Mutational analysis of a minibinder against a putative tellurite resistance protein

The target is a putative tellurite resistance protein from Helicobacter.

Target sequence: MLEDAIKWNERYKQGFMPSEPSAFVIKACDVLKDIFSIKADSKHLDSKKRPQNTRLKALDIACGNGRHSKILASLGFCVESVDISQVALENLSHIPHITPICADLDSFSITQKYDVILNSFFLDRRQFTPMINALNPNGIVLFETFIDKDSHSIKHDKALYMGELEQVFSPHNHFEILHSHIYENTRAESAYRHIIQLIAQYKPKVESNPIRNAYDL

Starting sequence of the 64-residue minibinder: MSEEELEAILQRMDAWLAIMREWIEEAEAEADGDDLDDDDDFELFLAKEAVQAQEEAREYLLSQ

In silico complex, binder last:
Amino acid sequence: MLEDAIKWNERYKQGFMPSEPSAFVIKACDVLKDIFSIKADSKHLDSKKRPQNTRLKALDIACGNGRHSKILASLGFCVESVDISQVALENLSHIPHITPICADLDSFSITQKYDVILNSFFLDRRQFTPMINALNPNGIVLFETFIDKDSHSIKHDKALYMGELEQVFSPHNHFEILHSHIYENTRAESAYRHIIQLIAQYKPKVESNPIRNAYDL
Amino acid sequence: MSEEELEAILQRMDAWLAIMREWIEEAEAEADGDDLDDDDDFELFLAKEAVQAQEEAREYLLSQ
Repeated sequence: MLEDAIKWNERYKQGFMPSEPSAFVIKACDVLKDIFSIKADSKHLDSKKRPQNTRLKALDIACGNGRHSKILASLGFCVESVDISQVALENLSHIPHITPICADLDSFSITQKYDVILNSFFLDRRQFTPMINALNPNGIVLFETFIDKDSHSIKHDKALYMGELEQVFSPHNHFEILHSHIYENTRAESAYRHIIQLIAQYKPKVESNPIRNAYDL
Repeated sequence: MSEEELEAILQRMDAWLAIMREWIEEAEAEADGDDLDDDDDFELFLAKEAVQAQEEAREYLLSQ
């Protein structure tokens, strides 16, 4: 725990994570704008001069330097940004609508409700059920991490199994998968070669006419 | 977004990419032996993925 925080603090001081969102999250923001009817001027929110949008909440789990938290906040979400690294979170402490939470994710409990949950390159299967239970109706999970496509990961706690996310965010759990894509990292030479990108919507009273692959990213 | 905002984003992406490409080359050179543990291997692959994702984000922004 403390050794993990020290290691990640050093990484963030070295500039390990970029300051800009991933392509997946940039494209997913268009989906969020459509689903939540977000207007373009929400990116000019000023906490003093505009009503706080406490009706739309986001959770960025293991947010790192908060590059994704910032784009979610610019859409008008109130974002809780959770990371073990205090150094990574320091850049977030004065940004309106971002609440940084320094926490060891082994002991972190999701106790709030959210309209969006983002999970980017973090895997803790103990959080799957809490994530499901934390979504408001019509809420969105954005999930991007390594997936073990054709081999057995040396550390299965770092990569998903094929089909695993679709089972977690399944129609049985009242989800509709809006986007699911596995791509190859052409720079990788190991079991971390493949990445899944998933967008799923929580619909606890789903109509009998599901939309499959409604959004092509 | 304005052309100035886009240019600033691209400059930050390019600066970060240059630094991380160097870091990856050095980490790969040190990994010639079997002295990397699983956490060091994962962080190397995290860095490689982040580089590719930023390259893709850059191409996407330029295509807009």

All structures and binding effects described here are computed, and experiments would be needed to confirm them.

Gln54→Val, in the binder's second helix, is predicted to be damaging. In the starting design, which serves as the initial reference, Gln54 rests against target Pro18 and hydrogen bonds to the backbone of target Glu20 and Pro21. A valine side chain cannot form these bonds, a plausible cause of the decline, although the mutant cannot be placed on the target reliably enough to inspect its contacts. Gln54 is retained.

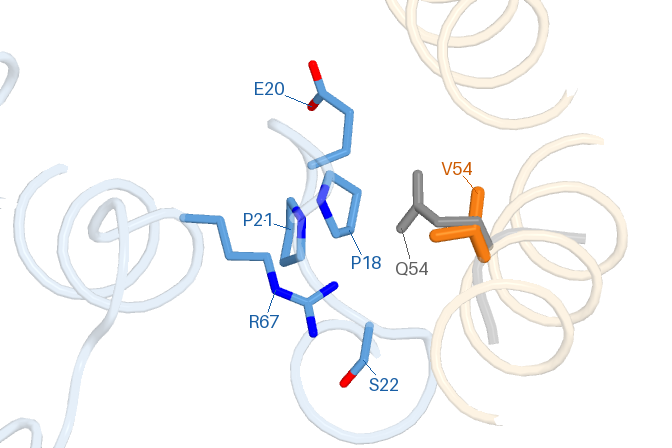
Gln54→Val, with the old side chain in gray, the new one in orange, and target Pro18, Glu20, Pro21, Ser22 and Arg67 in blue. These views use one predicted model apiece and draw its polar contacts as dashes; the description keeps to bonds found in a majority of the models.

Glu49→Ala, midway along the second helix, is expected to enhance affinity greatly. The glutamate hydrogen bonds to target Tyr183, but it lies against the hydrophobic target residues Phe121, Phe146 and Ile195 and near the negative charge of target Glu144. Alanine gives up the hydrogen bond and still touches both phenylalanines. In this sequence context, removing a carboxylate from nonpolar and acidic surroundings appears to outweigh the lost bond. The mutant becomes the reference.

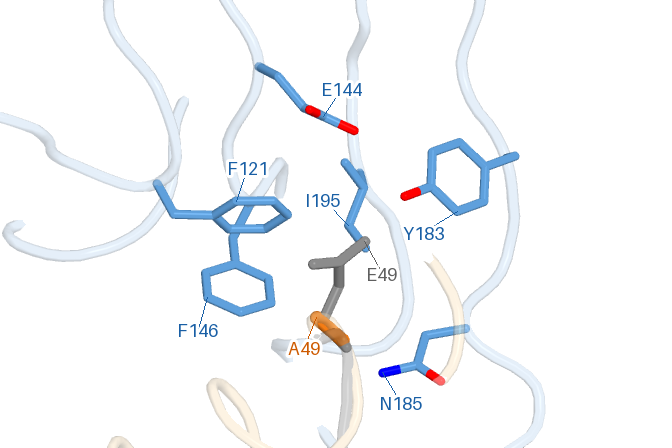
Glu49→Ala among target Phe121, Glu144, Phe146, Tyr183 and Ile195.

With Ala57→Ile, further along the same helix, computed binding goes down sharply. Alanine fits against target Ala23, whereas the larger isoleucine only grazes that residue and target Pro21. Contacts also shift elsewhere, with binder Ala49 leaving target Phe121. The branched side chain may be too bulky for the helix to seat as before, and Ala57 is kept.

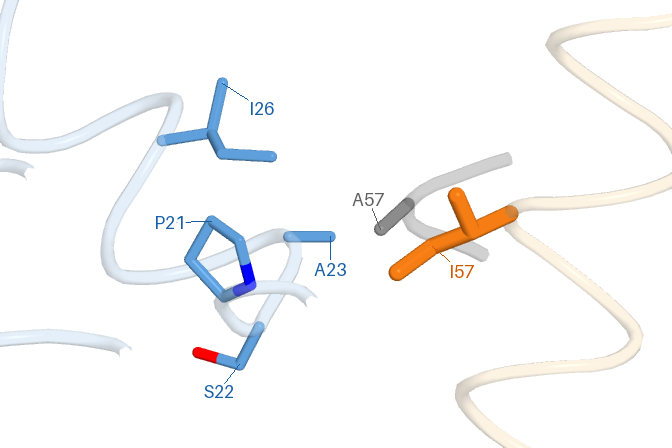
Ala57→Ile beside target Pro21, Ser22, Ala23 and Ile26.

Asp41→Glu, early in the second helix, is predicted to be advantageous. The aspartate has no stable contact with the target, while glutamate, one methylene longer, hydrogen bonds to Ser190 and lies against Tyr192 in a target loop. Binder Asp38 and Asp39 also gain salt bridges to target Lys158, although binder Lys48 loses contact with target Arg187. Since the charge is unchanged, the added reach is the likely benefit. Glu41 joins Ala49 in the reference.

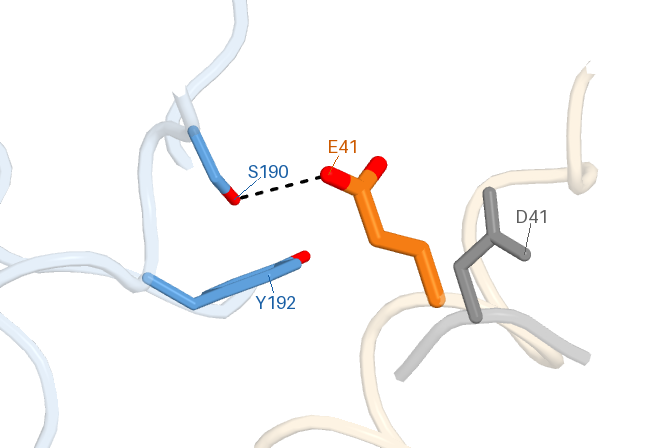
Asp41→Glu with target Ser190 and Tyr192.

Tyr60→Arg, near the binder's C-terminus, is expected to reduce affinity severely. The tyrosine lies across Ile26 and Lys27 of a target helix and hydrogen bonds to target Asp30. Arginine could in principle pair with that aspartate, but in the model it merely brushes target Ala23. The site seems to suit a flat ring with a polar tip better than a flexible charged chain, and the reference keeps Tyr60.

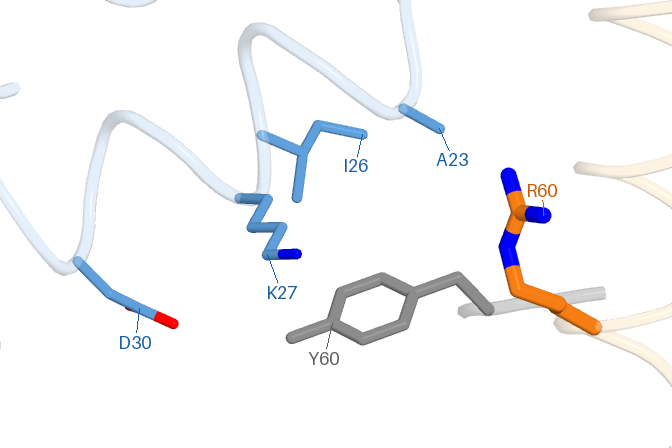
Tyr60→Arg with target Ala23, Ile26, Lys27 and Asp30.

Phe42→Lys, early in the second helix, is predicted to be very harmful. Both side chains contact target Phe146, Lys158 and Tyr192, so the list of partners alone does not explain the result. Lysine presumably fits two aromatic neighbors less well than a ring does, and it brings a positive charge toward target Lys158. Binder Glu43 also loses its salt bridge to target Lys7, and binder Leu46 parts from target Phe16. Phe42 stays.

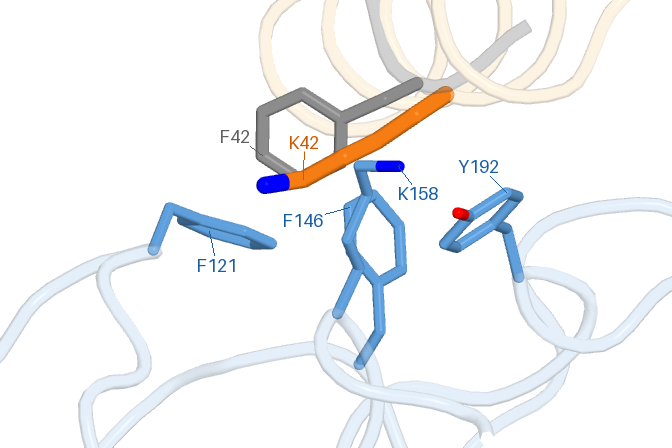
Phe42→Lys among target Phe121, Phe146, Lys158 and Tyr192.

For Glu41→Ala, computed binding goes down by a large margin. Alanine loses both the hydrogen bond to target Ser190 and the contact with target Tyr192, and nearby binder Asp38 no longer bonds to target Lys158 or Tyr192. Together with the aspartate result, this suggests that position 41 benefits from a polar side chain long enough to reach the target loop. The reference is unchanged.

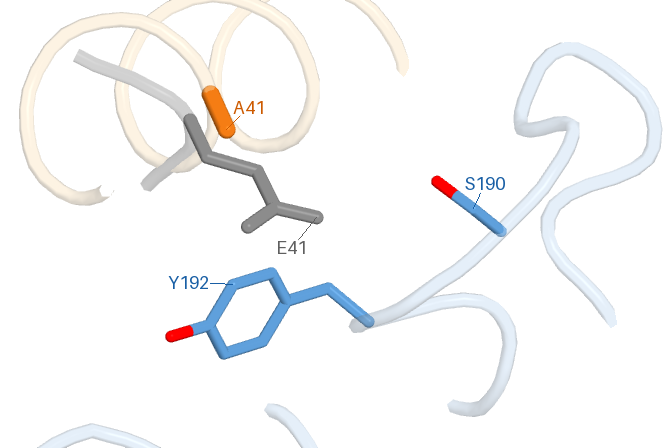
Glu41→Ala beside target Ser190 and Tyr192.

Ala53→Gly, in the second helix, is predicted to be tolerated, with no clear gain. The alanine's contact with target Ser22 gives way to a hydrogen bond between the glycine backbone and that of target Ala23. The new bond may offset the lost methyl group and glycine's lower helix propensity. The mutation is not carried forward.

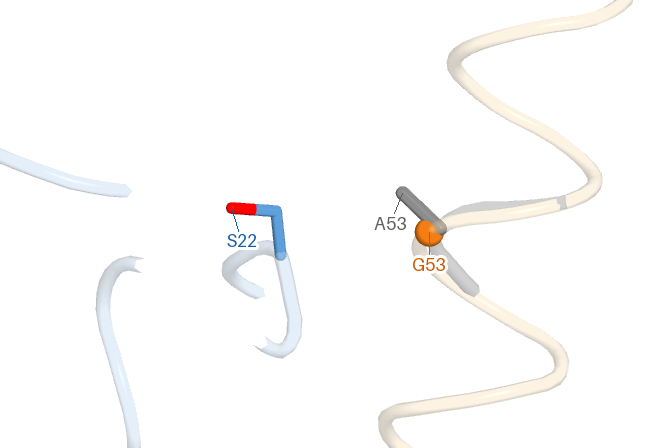
Ala53→Gly next to target Ser22.

Phe42→Tyr leaves computed binding about the same. Tyrosine preserves the contacts with target Phe146, Lys158 and Tyr192 and adds a hydrogen bond to the backbone of target Phe121, without evident benefit. Set beside the lysine mutant, this points to the aromatic ring as the important feature. The reference retains phenylalanine.

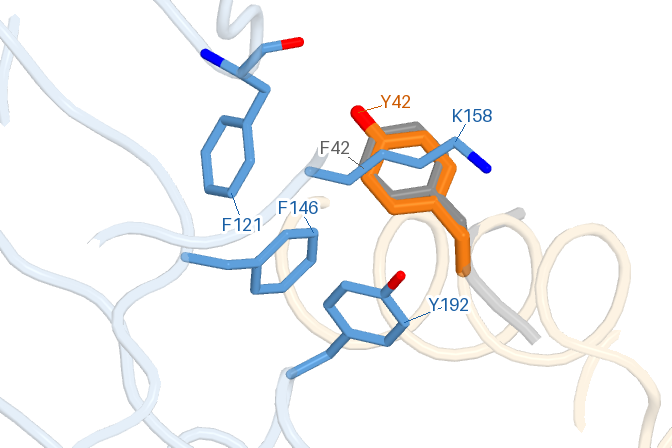
Phe42→Tyr among target Phe121, Phe146, Lys158 and Tyr192.

The double mutant with Ile9→Thr in the first helix and Asp34→Gly in the connecting loop is predicted to be harmless but no better. Threonine touches target Glu20 as isoleucine does, and neither residue at binder position 34 engages the target consistently. The similar contacts fit the neutral result, and neither mutation is adopted.

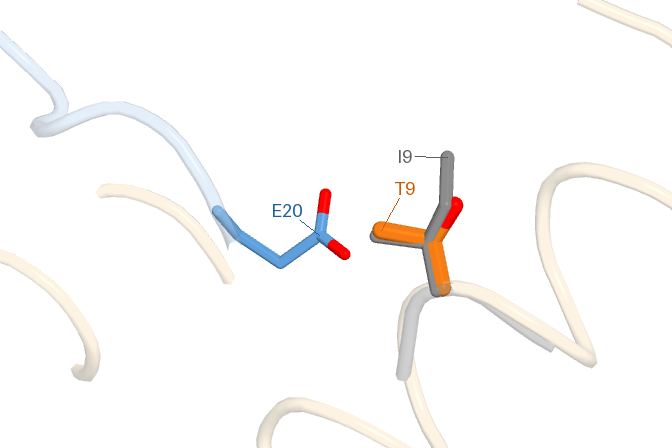
Ile9→Thr next to target Glu20.

Phe45→Asp and Ala53→Asp, made together in the second helix, are predicted to be helpful. Phe45 spreads over target Phe146, Thr186, Ala188, Ser190 and Tyr192. Of these, the smaller Asp45 keeps Ala188 and Tyr192, and it adds a hydrogen bond to the backbone of the latter. Asp53 remains against target Ser22 and forms a salt bridge with target Arg67, which alanine cannot do. Either new polar interaction could contribute, and this mutant does not separate them. Both aspartates enter the reference.

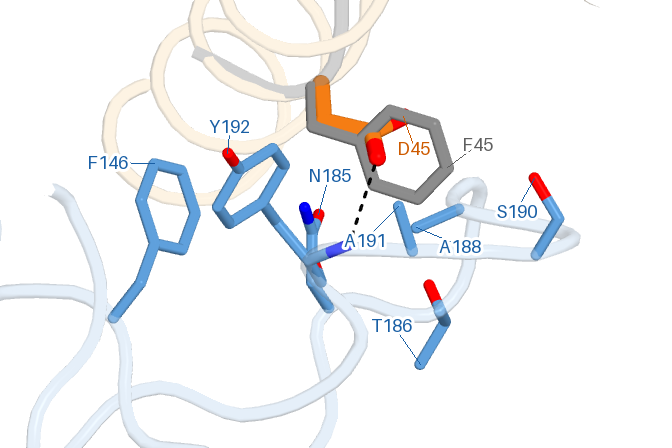
Phe45→Asp with target Phe146, Asn185, Thr186, Ala188, Ser190 and Tyr192.

Combining Ala50→Gly with Glu56→Asp, both in the second helix, is expected to have little effect on affinity. Glycine loses the alanine's contact with target Pro18, while either acid at position 56 only skims the target near Ala23. Elsewhere, the backbone hydrogen bonds from binder Asp45 and Ala49 to target Asn185 are replaced by one from binder Lys48, perhaps a partly compensating adjustment. The pair is not retained.

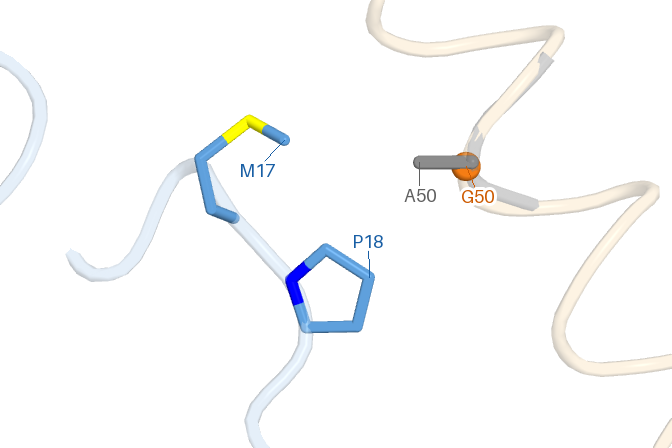
Ala50→Gly beside target Met17 and Pro18.

Ala49→Glu, which restores the starting residue, is predicted to be tolerated, with binding about level. Glutamate again adds contact with target Ile195 and a hydrogen bond to target Tyr183, and again lies near target Glu144. Binder Asp53 meanwhile exchanges its salt bridge to target Arg67 for a hydrogen bond to the backbone of target Ala23. The contacts do not explain why alanine's earlier large advantage is absent, but the intervening changes at positions 41, 45 and 53 suggest that it depends on context. Ala49 remains.

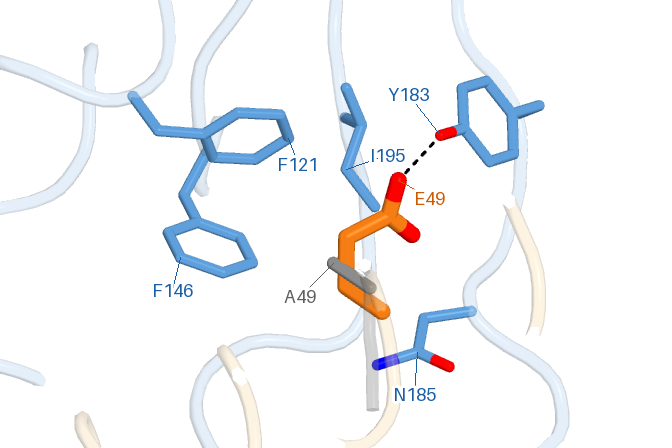
Ala49→Glu among target Phe121, Phe146, Tyr183, Asn185 and Ile195.

With Met20→Ile, in the binder's first helix, computed binding holds steady. Both side chains lie against target Phe16, which appears to accept either a linear or a branched hydrophobic partner. The reference keeps methionine.

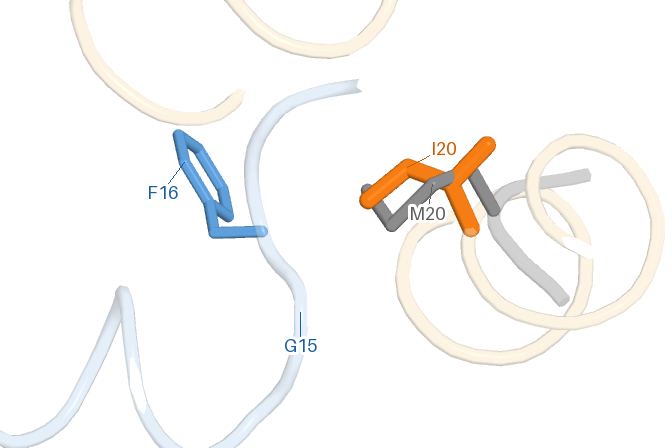
Met20→Ile next to target Gly15 and Phe16.

Ala49→Asn is predicted to be neutral. Asparagine keeps the contact with target Phe121, loses target Phe146, reaches target Ile195 and hydrogen bonds to target Tyr183 without adding a charge. Binder Asp45 gains hydrogen bonds to the backbone of target Glu189 and Ser190, while binder Glu41 loses its bond to Ser190. These exchanges may roughly cancel, and the mutation is not adopted.

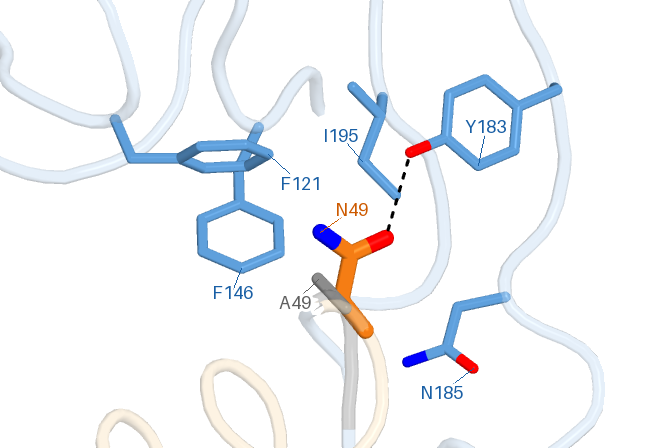
Ala49→Asn among target Phe121, Phe146, Tyr183, Asn185 and Ile195.

The pair Asp45→Tyr and Glu56→Asp is expected to leave affinity essentially unchanged. Tyrosine covers target Ala188 and Tyr192 as aspartate does, but the hydrogen bonds from position 45 to target Asn185 and Tyr192 disappear. Position 56 stays at the margin of target Ala23 and Tyr183. Packing by the ring may make up for the lost bonds. Neither mutation is carried forward.

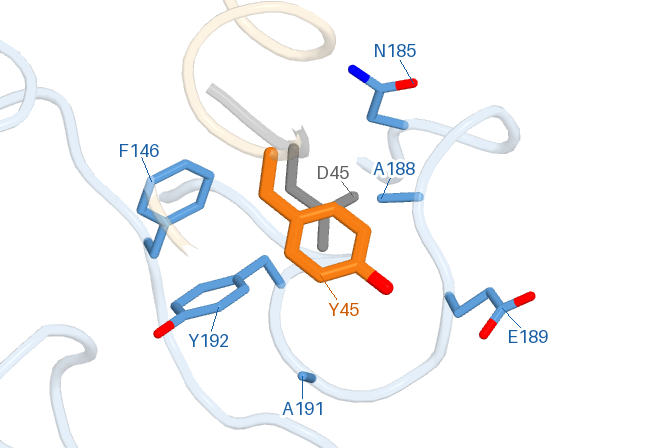
Asp45→Tyr with target Phe146, Asn185, Ala188, Glu189, Ala191 and Tyr192.

Asp39→Ala with Asp45→Glu, both in the second helix, is predicted to be harmless, though without benefit. Ala39 gives up the salt bridge to target Lys158 and makes only glancing contact with target Lys7. Glu45 still touches target Tyr192 but lacks the hydrogen bonds of Asp45. These polar interactions therefore seem dispensable here, and the reference stays as it is.

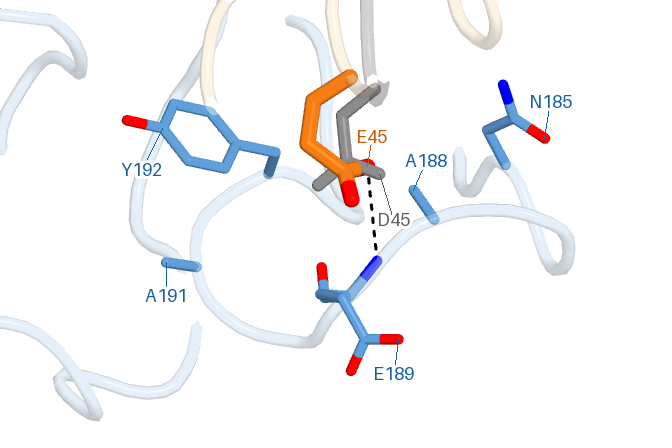
Asp45→Glu with target Asn185, Ala188, Glu189, Ala191 and Tyr192.

For Asp45→Tyr alone, computed binding is about that of the reference. The ring rests on target Ala188, Ser190 and Tyr192, and the hydrogen bonds of Asp45 are lost. That an aromatic residue does as well as aspartate hints that Ala53→Asp supplies the earlier joint gain, although that mutation is never tested alone. Asp45 is kept.

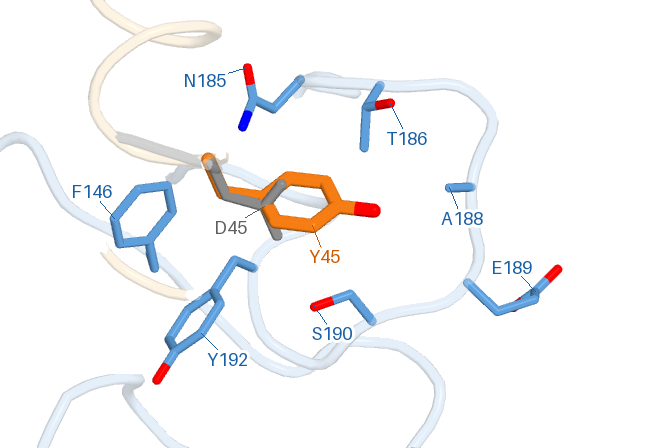
Asp45→Tyr beside target Phe146, Asn185, Thr186, Ala188, Ser190 and Tyr192.

The best design overall carries Asp41→Glu, Phe45→Asp, Glu49→Ala and Ala53→Asp, which fall on successive turns along one face of the second helix. It is predicted to bind far better than the starting design, and its interface is modelled with confidence.

Final sequence: MSEEELEAILQRMDAWLAIMREWIEEAEAEADGDDLDDDDEFELDLAKAAVQDQEEAREYLLSQ

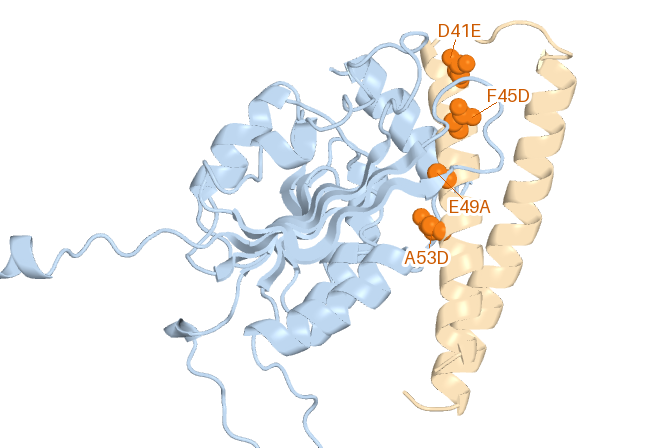
The final complex, with the target in pale blue, the binder in pale orange and the side chains that differ from the start as orange spheres.

Against this target, the predictions favor a second helix with aromatic anchors toward both ends: phenylalanine or tyrosine at position 42, against target Phe146 and Tyr192, and tyrosine at position 60, against target Ile26, Lys27 and Asp30. They also favor glutamine at 54 to hydrogen bond with the target backbone, a small residue at 57 facing target Ala23, and glutamate at 41 to reach the target loop around Ser190. Aspartate at 53, near target Arg67, is probably useful, though its salt bridge does not appear essential. Alanine at 49 is strongly preferred to glutamate in the starting context, while glutamate and asparagine match it in the final one.

Around target Phe16, the modelled interface is hydrophobic, formed by binder Trp16, Met20, Trp23, Leu46 and Ala47. Of these, only position 20 is varied, and it accepts isoleucine. Position 45 accommodates acidic or aromatic side chains, and positions 9, 34, 39, 50 and 56 tolerate the paired changes examined. The predictions argue against replacing the aromatic anchors with basic residues, shortening Glu41, removing the amide at position 54 or adding branched bulk at position 57.